The target was a DUF177 domain-containing protein from Campylobacterota.

Target sequence: MEINKSFQGLELKAKSNKLKDGTFIIEGKLQGNVEVECIKCLKTFNREVNEDVKFKIVKPPYKGFDEEYDIIEMEKFDPTELLKSEVESIKNDYNICNECKTEEFNKEF

Starting minibinder: NDRVTRTNRAHRRRLYAMIEPLSPLSRRRFAAMIEDRFEVVMAKYRSGKIDELIAMRMLYKVARELRKAIRAVAEEEARQ

Computed backbone of the complex, before any changes:
């Protein structure tokens, strides 16, 4: 099955395969720009995203660990919910704007 | 202990193993990034700003991004 979804500036283009145990394997590209807030100065800026991604969609609770695939727990696979939660995770990440990155560099020296 | 904490610990342990063969400077830089990146997730999870499922998601995403960066540096250092 092919997935092509967009949400808040982020696009997921991927293929999905359902395994015998009900796990979904999602492989593709995540591309776009997400509006985020700098953790230092709180100003809004766009974070560019251009990544190859590999997801395993598993029913909760997942008790394993994986080094190749990002584990995502969902009772039912929903590509729209997958993308919305990815945007939420990016917005909550360690986001620092270019001005604040330059200040950190100068303080280190 | 809860599974977000265990997963955080597991990701960090594996990443620290990946940086061991790097130069001392690179090891120091990646160690700082590992601590900073995962602590952002854990602090937000402990404060309730993100729930368990988002926290788990972010731990995997941070680990993936760091593995990519570490592999690139390891490959560059191997050529020298």
């Amino acid at each position: 099955m092919e997935i092509n979804k967009s949400f808040q500036g982020l696009e997921l283009k991927a293929k999905s395969n359902k395994l015998k145990d009900g796990t979904f394997i999602i492989e593709g590209k995540l591309q776009g720009n997400v509006e985020v807030e700098c953790i230092k100065c709180l100003k809004t800026f766009n974070r560019e995203v251009n990544e190859d991604v590999k997801f395993k969609i598993v029913k909760p609770p997942y008790k394993g660990f994986d080094e190749e695939y990002d584990i995502i727990e969902m009772e039912k696979f929903d590509p729209t919910e997958l993308l919305k939660s990815e945007v939420e995770s990016i917005k909550n990440d360690y986001n620092i704007c270019n001005e604040c990155k330059t200040e950190e560099f100068n303080k280190e020296f | 202990n809860d599974r977000v904490t265990r997963t955080n610990r597991a990701h960090r342990r594996r990443l620290y193993a990946m940086i061991e063969p790097l130069s001392p400077l690179s090891r120091r830089r990646f160690a700082a990034m590992i601590e900073d990146r995962f602590e952002v997730v854990m602090a937000k999870y402990r404060s309730g700003k993100i729930d368990e499922l988002i926290a788990m998601r972010m731990l995997y995403k941070v680990a993936r991004e760091l593995r990519k960066a570490i592999r690139a540096v390891a490959e560059e250092e191997a050529r020298q």

Every structure and binding effect described here was computed rather than measured.

## Trial 1: Asn1 and Tyr60

Asn1→Pro/Tyr60→Leu changed the binder's first residue, which had no stable contact, and a helix 3 tyrosine lying against target Asp66, Asp70 and Ile71. The pair badly hurt predicted binding and was dropped. No reliable complex emerged, so neither mutation could be singled out.

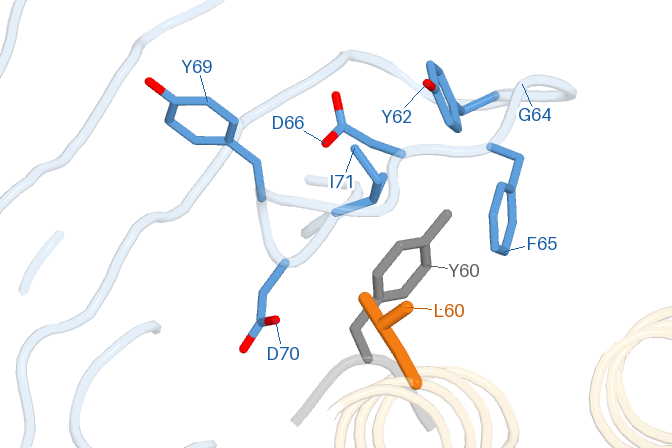
Tyr60→Leu near target Asp66, Asp70 and Ile71, with the old side chain gray, the new one orange and target residues blue. Only one of the repeated predictions is pictured each time, with dashes for its possible hydrogen bonds; the text counts only contacts that most of the models share.

## Trial 2: Met58

Met58→Leu altered a helix 3 residue resting on target Ser89 and Asn92. With it, the binder was predicted to hold the target far more firmly, and this variant became the incumbent. Leucine kept both contacts and added target Asp93. Its branched, less flexible side chain probably seated better at the end of the target helix.

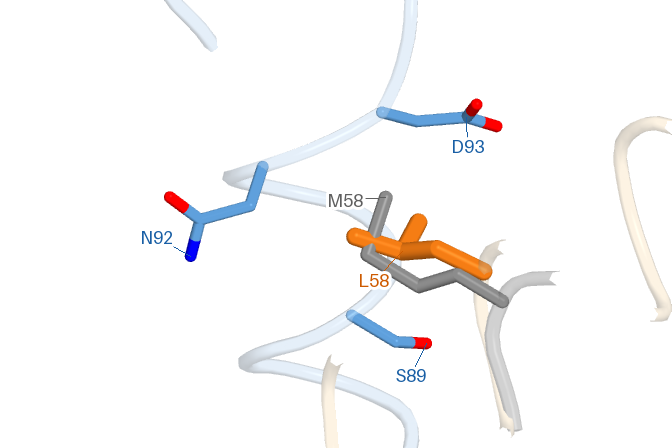
Met58→Leu beside target Ser89, Asn92 and Asp93.

## Trial 3: Glu39 and Tyr60

Glu39→Gly/Tyr60→Asn replaced a helix 2 glutamate with no lasting contact and the tyrosine on target Asp70 and Ile71. Predicted affinity was gained, and both mutations were carried forward. Gly39 stayed out of the interface, Asn60 met target Phe65, and binder Arg57 gained a salt bridge to target Asp70. Removing the ring may have freed that aspartate, though the mutations were not tested separately.

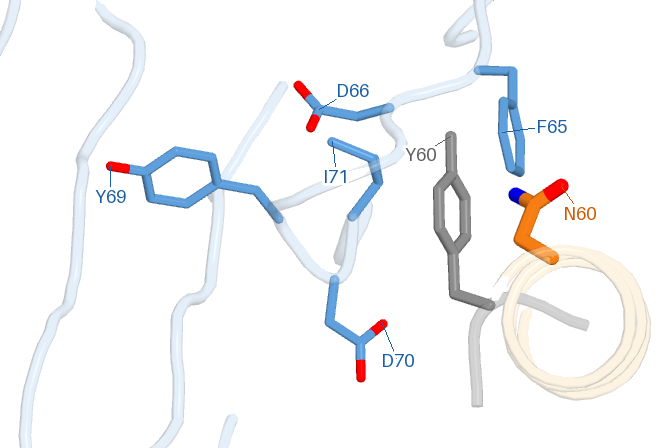
Tyr60→Asn near target Phe65, Asp70 and Ile71.

## Trial 4: Arg57

Arg57→Leu replaced a helix 3 arginine that formed salt bridges with target Asp70 and Glu86, touched Ile72 and hydrogen-bonded to Ser85. Against the incumbent, it sharply lowered predicted affinity. Leucine reached target Phe55, Ile72, Ser85, Glu86 and Ser89, but the binder shifted and its Asp36 and Val40 left target Tyr94. Nonpolar packing apparently could not replace the charged network.

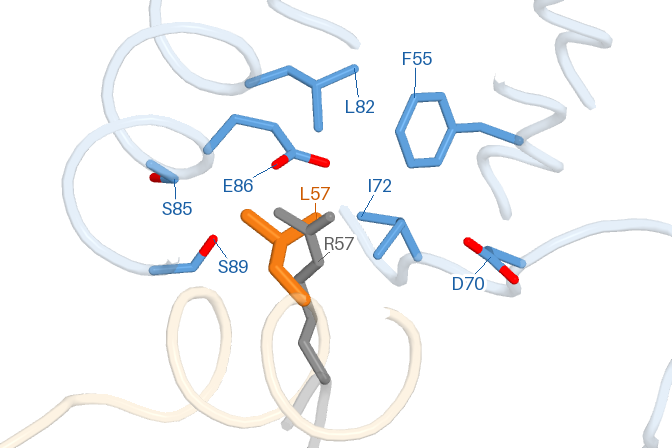
Arg57→Leu among target Phe55, Asp70, Ile72, Ser85 and Glu86.

## Trial 5: Arg57

Arg57→Gln put a neutral polar residue at the same site between target Asp70 and Glu86. Computed binding suffered heavily. Glutamine still touched target Ile72 and hydrogen-bonded to Ser89, but both salt bridges were gone, suggesting that the site needed arginine's charge and reach as well as polarity.

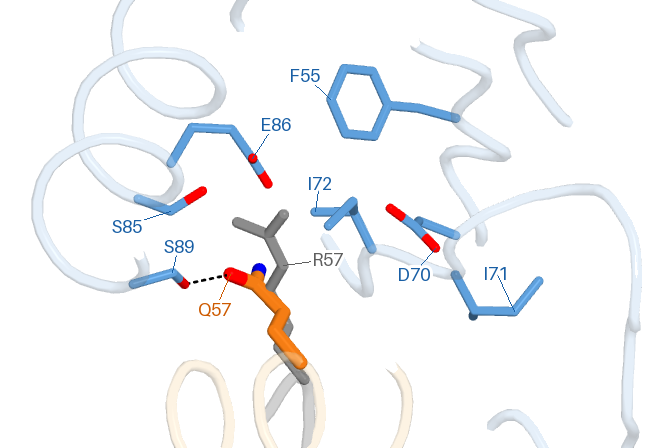
Arg57→Gln near target Asp70, Ile72, Glu86 and Ser89.

## Trial 6: Lys61

Lys61→His changed a helix 3 lysine that paired with target Asp93, close to the like-charged Arg47. The modelled binder held the target far less firmly and could not be placed with confidence. Histidine, shorter and mostly neutral, probably could not maintain the salt bridge.

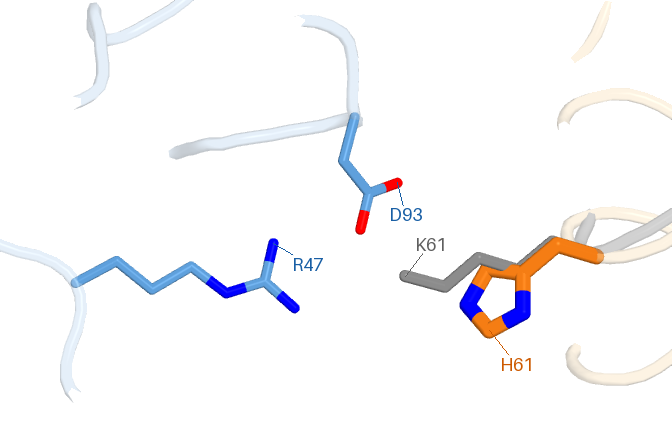
Lys61→His, laid onto the earlier design's pose, near target Arg47 and Asp93.

## Trial 7: Ile54 and Ala63

Ile54→Thr/Ala63→Val changed helix 3 residues touching target Glu88 and Phe65, respectively. Predicted affinity was lost. Both new residues kept those partners, while binder Arg64 stopped packing against target Asp70. Reduced nonpolar surface at 54 or crowding at 63 was possible, but the contacts did not settle it.

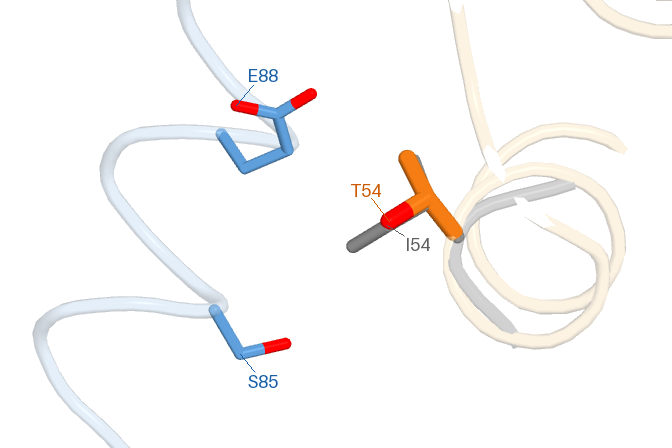
Ile54→Thr beside target Ser85 and Glu88.

## Trial 8: Leu58

Leu58→Met restored the starting residue against target Ser89 and Asn92. Relative to the incumbent, it greatly lowered predicted affinity. Methionine touched the same pair, but binder Arg57 lost its bridge to target Asp70 and its bond to the Ser85 backbone. The fit at 58 may therefore have helped position the neighbouring arginine.

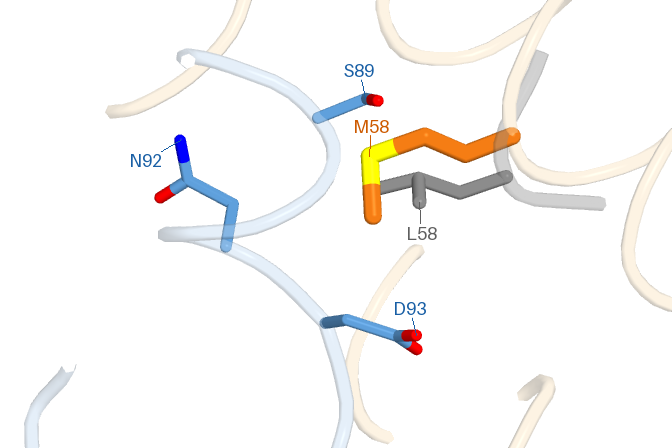
Leu58→Met beside target Ser89, Asn92 and Asp93.

## Trial 9: Leu53 and Asn60

Leu53→Gln/Asn60→Leu replaced helix 3 residues lying on target Glu73 and Phe65, respectively. The combination hurt predicted binding. Gln53 traded packing for a hydrogen bond to the target's Glu73 backbone, and Leu60 touched target Ile71 instead of Phe65. Either exchange could have been responsible.

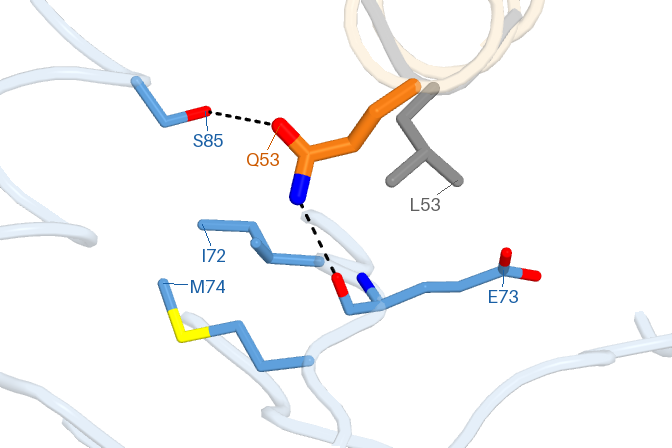
Leu53→Gln near target Ile72, Glu73 and Met74.

## Trial 10: Val40 and Lys44

Val40→Met/Lys44→His altered helix 2, where valine sat on target Tyr94 and lysine lay along target Asn92, hydrogen-bonding to its backbone. The binder's predicted hold became much weaker. Met40 spread across target Ile39, Asp93 and Tyr94, while His44 only grazed Asn92. Crowding near target Asp93, which binder Lys61 no longer packed against, or the missing hydrogen bond might explain this.

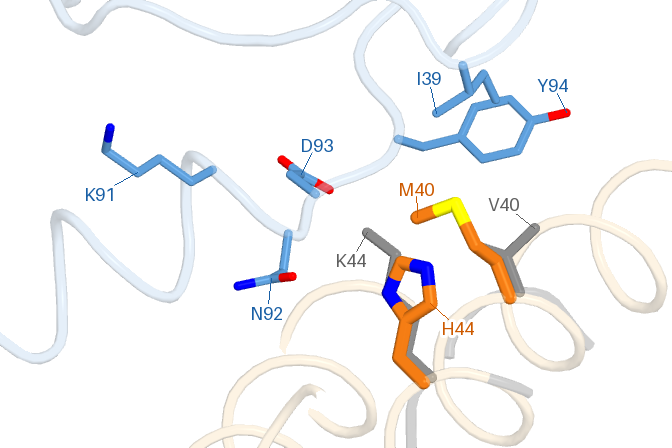
Val40→Met/Lys44→His near target Ile39, Asn92, Asp93 and Tyr94.

## Trial 11: Lys44 and Arg67

Lys44→His/Arg67→Ile changed the lysine on target Asn92 and a helix 3 arginine that touched target Phe65 and paired with Glu67. Predicted affinity was essentially neither gained nor lost, and the incumbent stayed. His44 again made little contact, while Ile67 lay against target Phe65 and Glu67. This cast suspicion on Met40 in trial 10, although Ile67 could have masked a cost of His44.

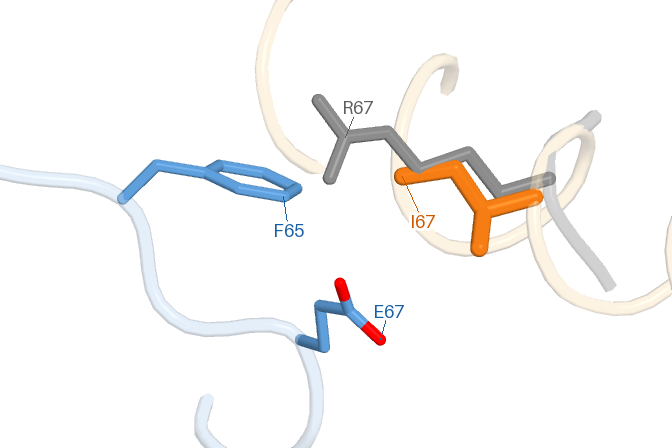
Arg67→Ile beside target Phe65 and Glu67.

## Trial 12: Leu58

Leu58→Phe introduced an aromatic ring where leucine met target Ser89 and Asn92. Predicted affinity fell far below the incumbent's, and there was no dependable pose to inspect. The ring was probably too bulky for the space.

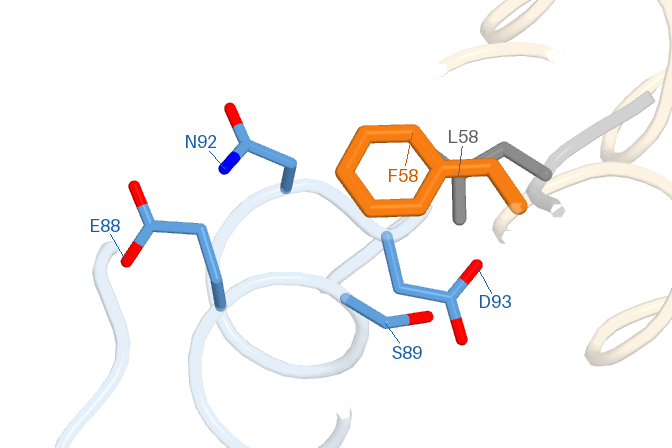
Leu58→Phe near target Glu88, Ser89, Asn92 and Asp93.

## Trial 13: Leu58

Leu58→Gln offered the same target residues, Ser89 and Asn92, a polar side chain of roughly leucine's size. It severely hurt computed binding, leaving the binder's placement uncertain. Despite its polar lining, this patch seemed to prefer a nonpolar partner, perhaps because burying an amide is costly.

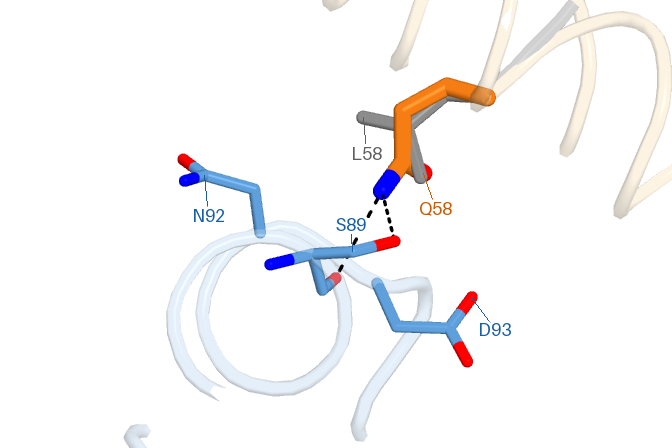
Leu58→Gln beside target Ser89, Asn92 and Asp93.

## Trial 14: Arg57 and Lys61

Arg57→Met/Lys61→Arg replaced the arginine bridging target Asp70 and Glu86 and the lysine paired with target Asp93. The binder was predicted to hold far less firmly, and its pose moved. Met57 lay against target Ile72, Ser85 and Glu86, while Arg61 paired with target Glu51 and Glu86 and touched Ile90. The new salt bridges apparently did not compensate for the original ones.

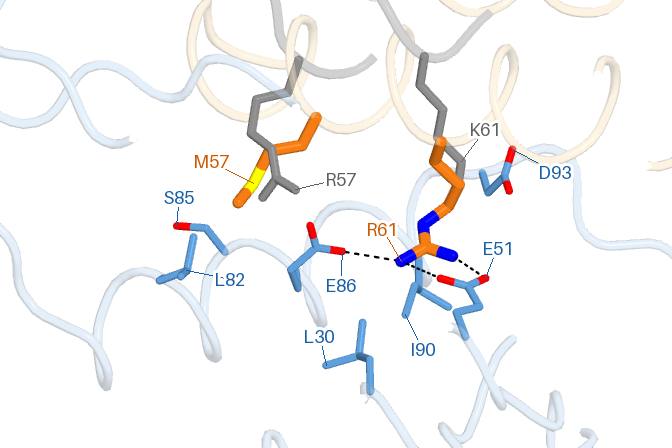
Arg57→Met/Lys61→Arg among target Glu51, Ser85, Glu86, Ile90 and Asp93.

## Trial 15: Leu58 and Arg71

Leu58→Thr/Arg71→Tyr changed the leucine on target Ser89 and Asn92 and a helix 3 arginine paired with target Glu67. Much predicted affinity was lost. Thr58 hydrogen-bonded to target Ser89, Tyr71 found no consistent partner, and the binder shifted. Poorer packing at 58 and the missing salt bridge could both have contributed.

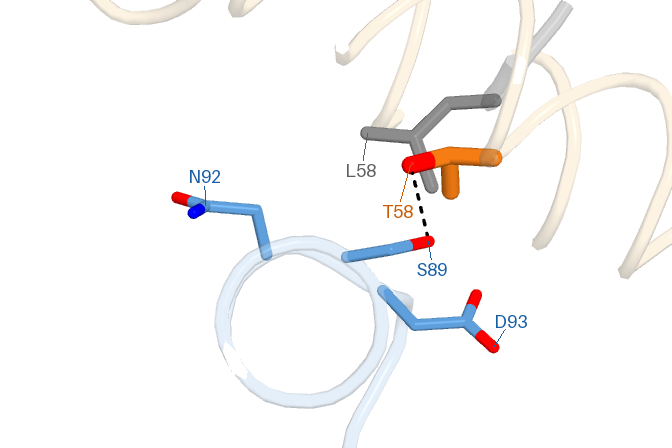
Leu58→Thr beside target Ser89, Asn92 and Asp93.

## Trial 16: Lys44 and Arg57

Lys44→Thr/Arg57→Ser shortened the lysine on target Asn92 and the arginine spanning target Asp70, Ser85 and Glu86. Compared with the incumbent, predicted affinity dropped steeply, and no trustworthy complex was obtained. Given the other substitutions at 57, losing arginine was probably enough, though Thr44 may have added to the cost.

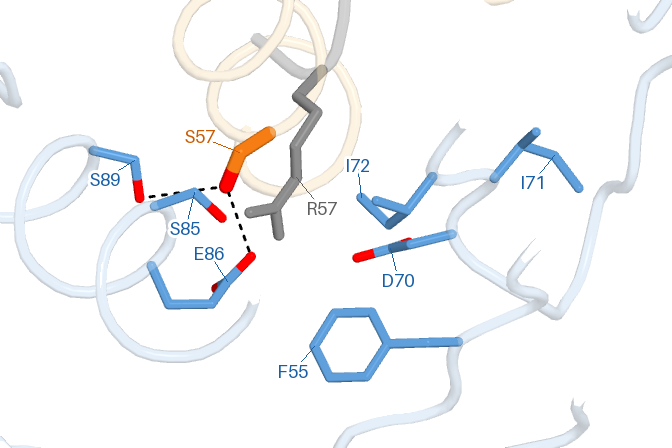
Arg57→Ser near target Asp70, Ile72, Ser85 and Glu86.

## Trial 17: His11 and Arg67

His11→Arg/Arg67→Ile changed a helix 1 histidine on target Phe65 and the arginine contacting target Phe65 and Glu67. The pair helped predicted binding and was kept. Arg11 retained the ring contact and added a hydrogen bond to the backbone of target Gly64, while Ile67 rested on target Phe65 and Glu67. The extra bond plausibly secured this loop, but neither mutation was tested alone.

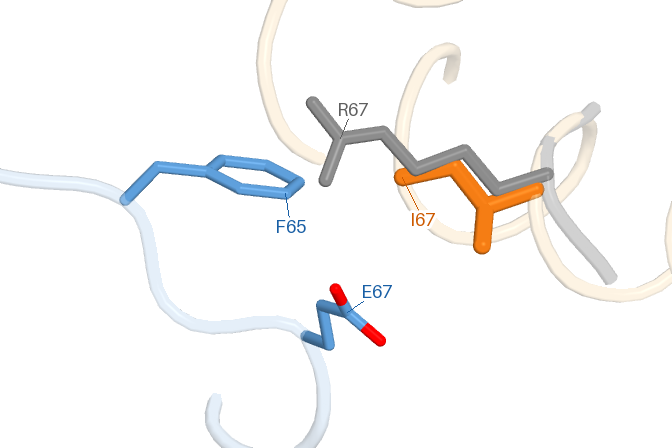
Arg67→Ile beside target Phe65 and Glu67.

## What the predictions favor

The best design carried His11→Arg/Glu39→Gly/Met58→Leu/Tyr60→Asn/Arg67→Ile. It was predicted to bind far better than the start, with a confidently modelled interface.

Final sequence: NDRVTRTNRARRRRLYAMIEPLSPLSRRRFAAMIEDRFGVVMAKYRSGKIDELIAMRLLNKVARELIKAIRAVAEEEARQ

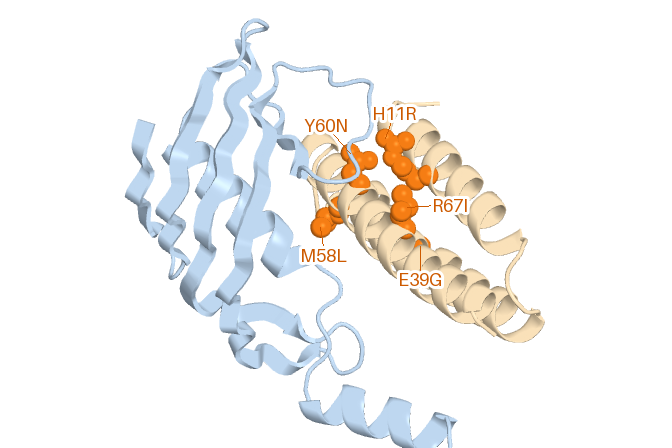
The whole final complex, with the target pale blue, the binder pale orange and side chains differing from the start as orange spheres.

The predictions favored an interface centred on binder helix 3: arginine at 57 to link target Asp70, Ser85 and Glu86, a compact nonpolar leucine at 58 against target Ser89 and Asn92, and lysine at 61 for target Asp93. Neutral replacements at 57, histidine at 61, and flexible, aromatic or polar replacements at 58 were the clearest things to avoid.

Evidence elsewhere came from paired mutations and was less decisive. Around the target's Gly64–Glu67 loop, the predictions favored binder Arg11 with Ile67, small residues at 60 and 63, and retaining Arg71. They also favored keeping nonpolar Leu53 and Ile54 against target Glu73 and Glu88, and the modest bulk of Val40 on target Tyr94, with binder Lys44 reaching target Asn92 nearby.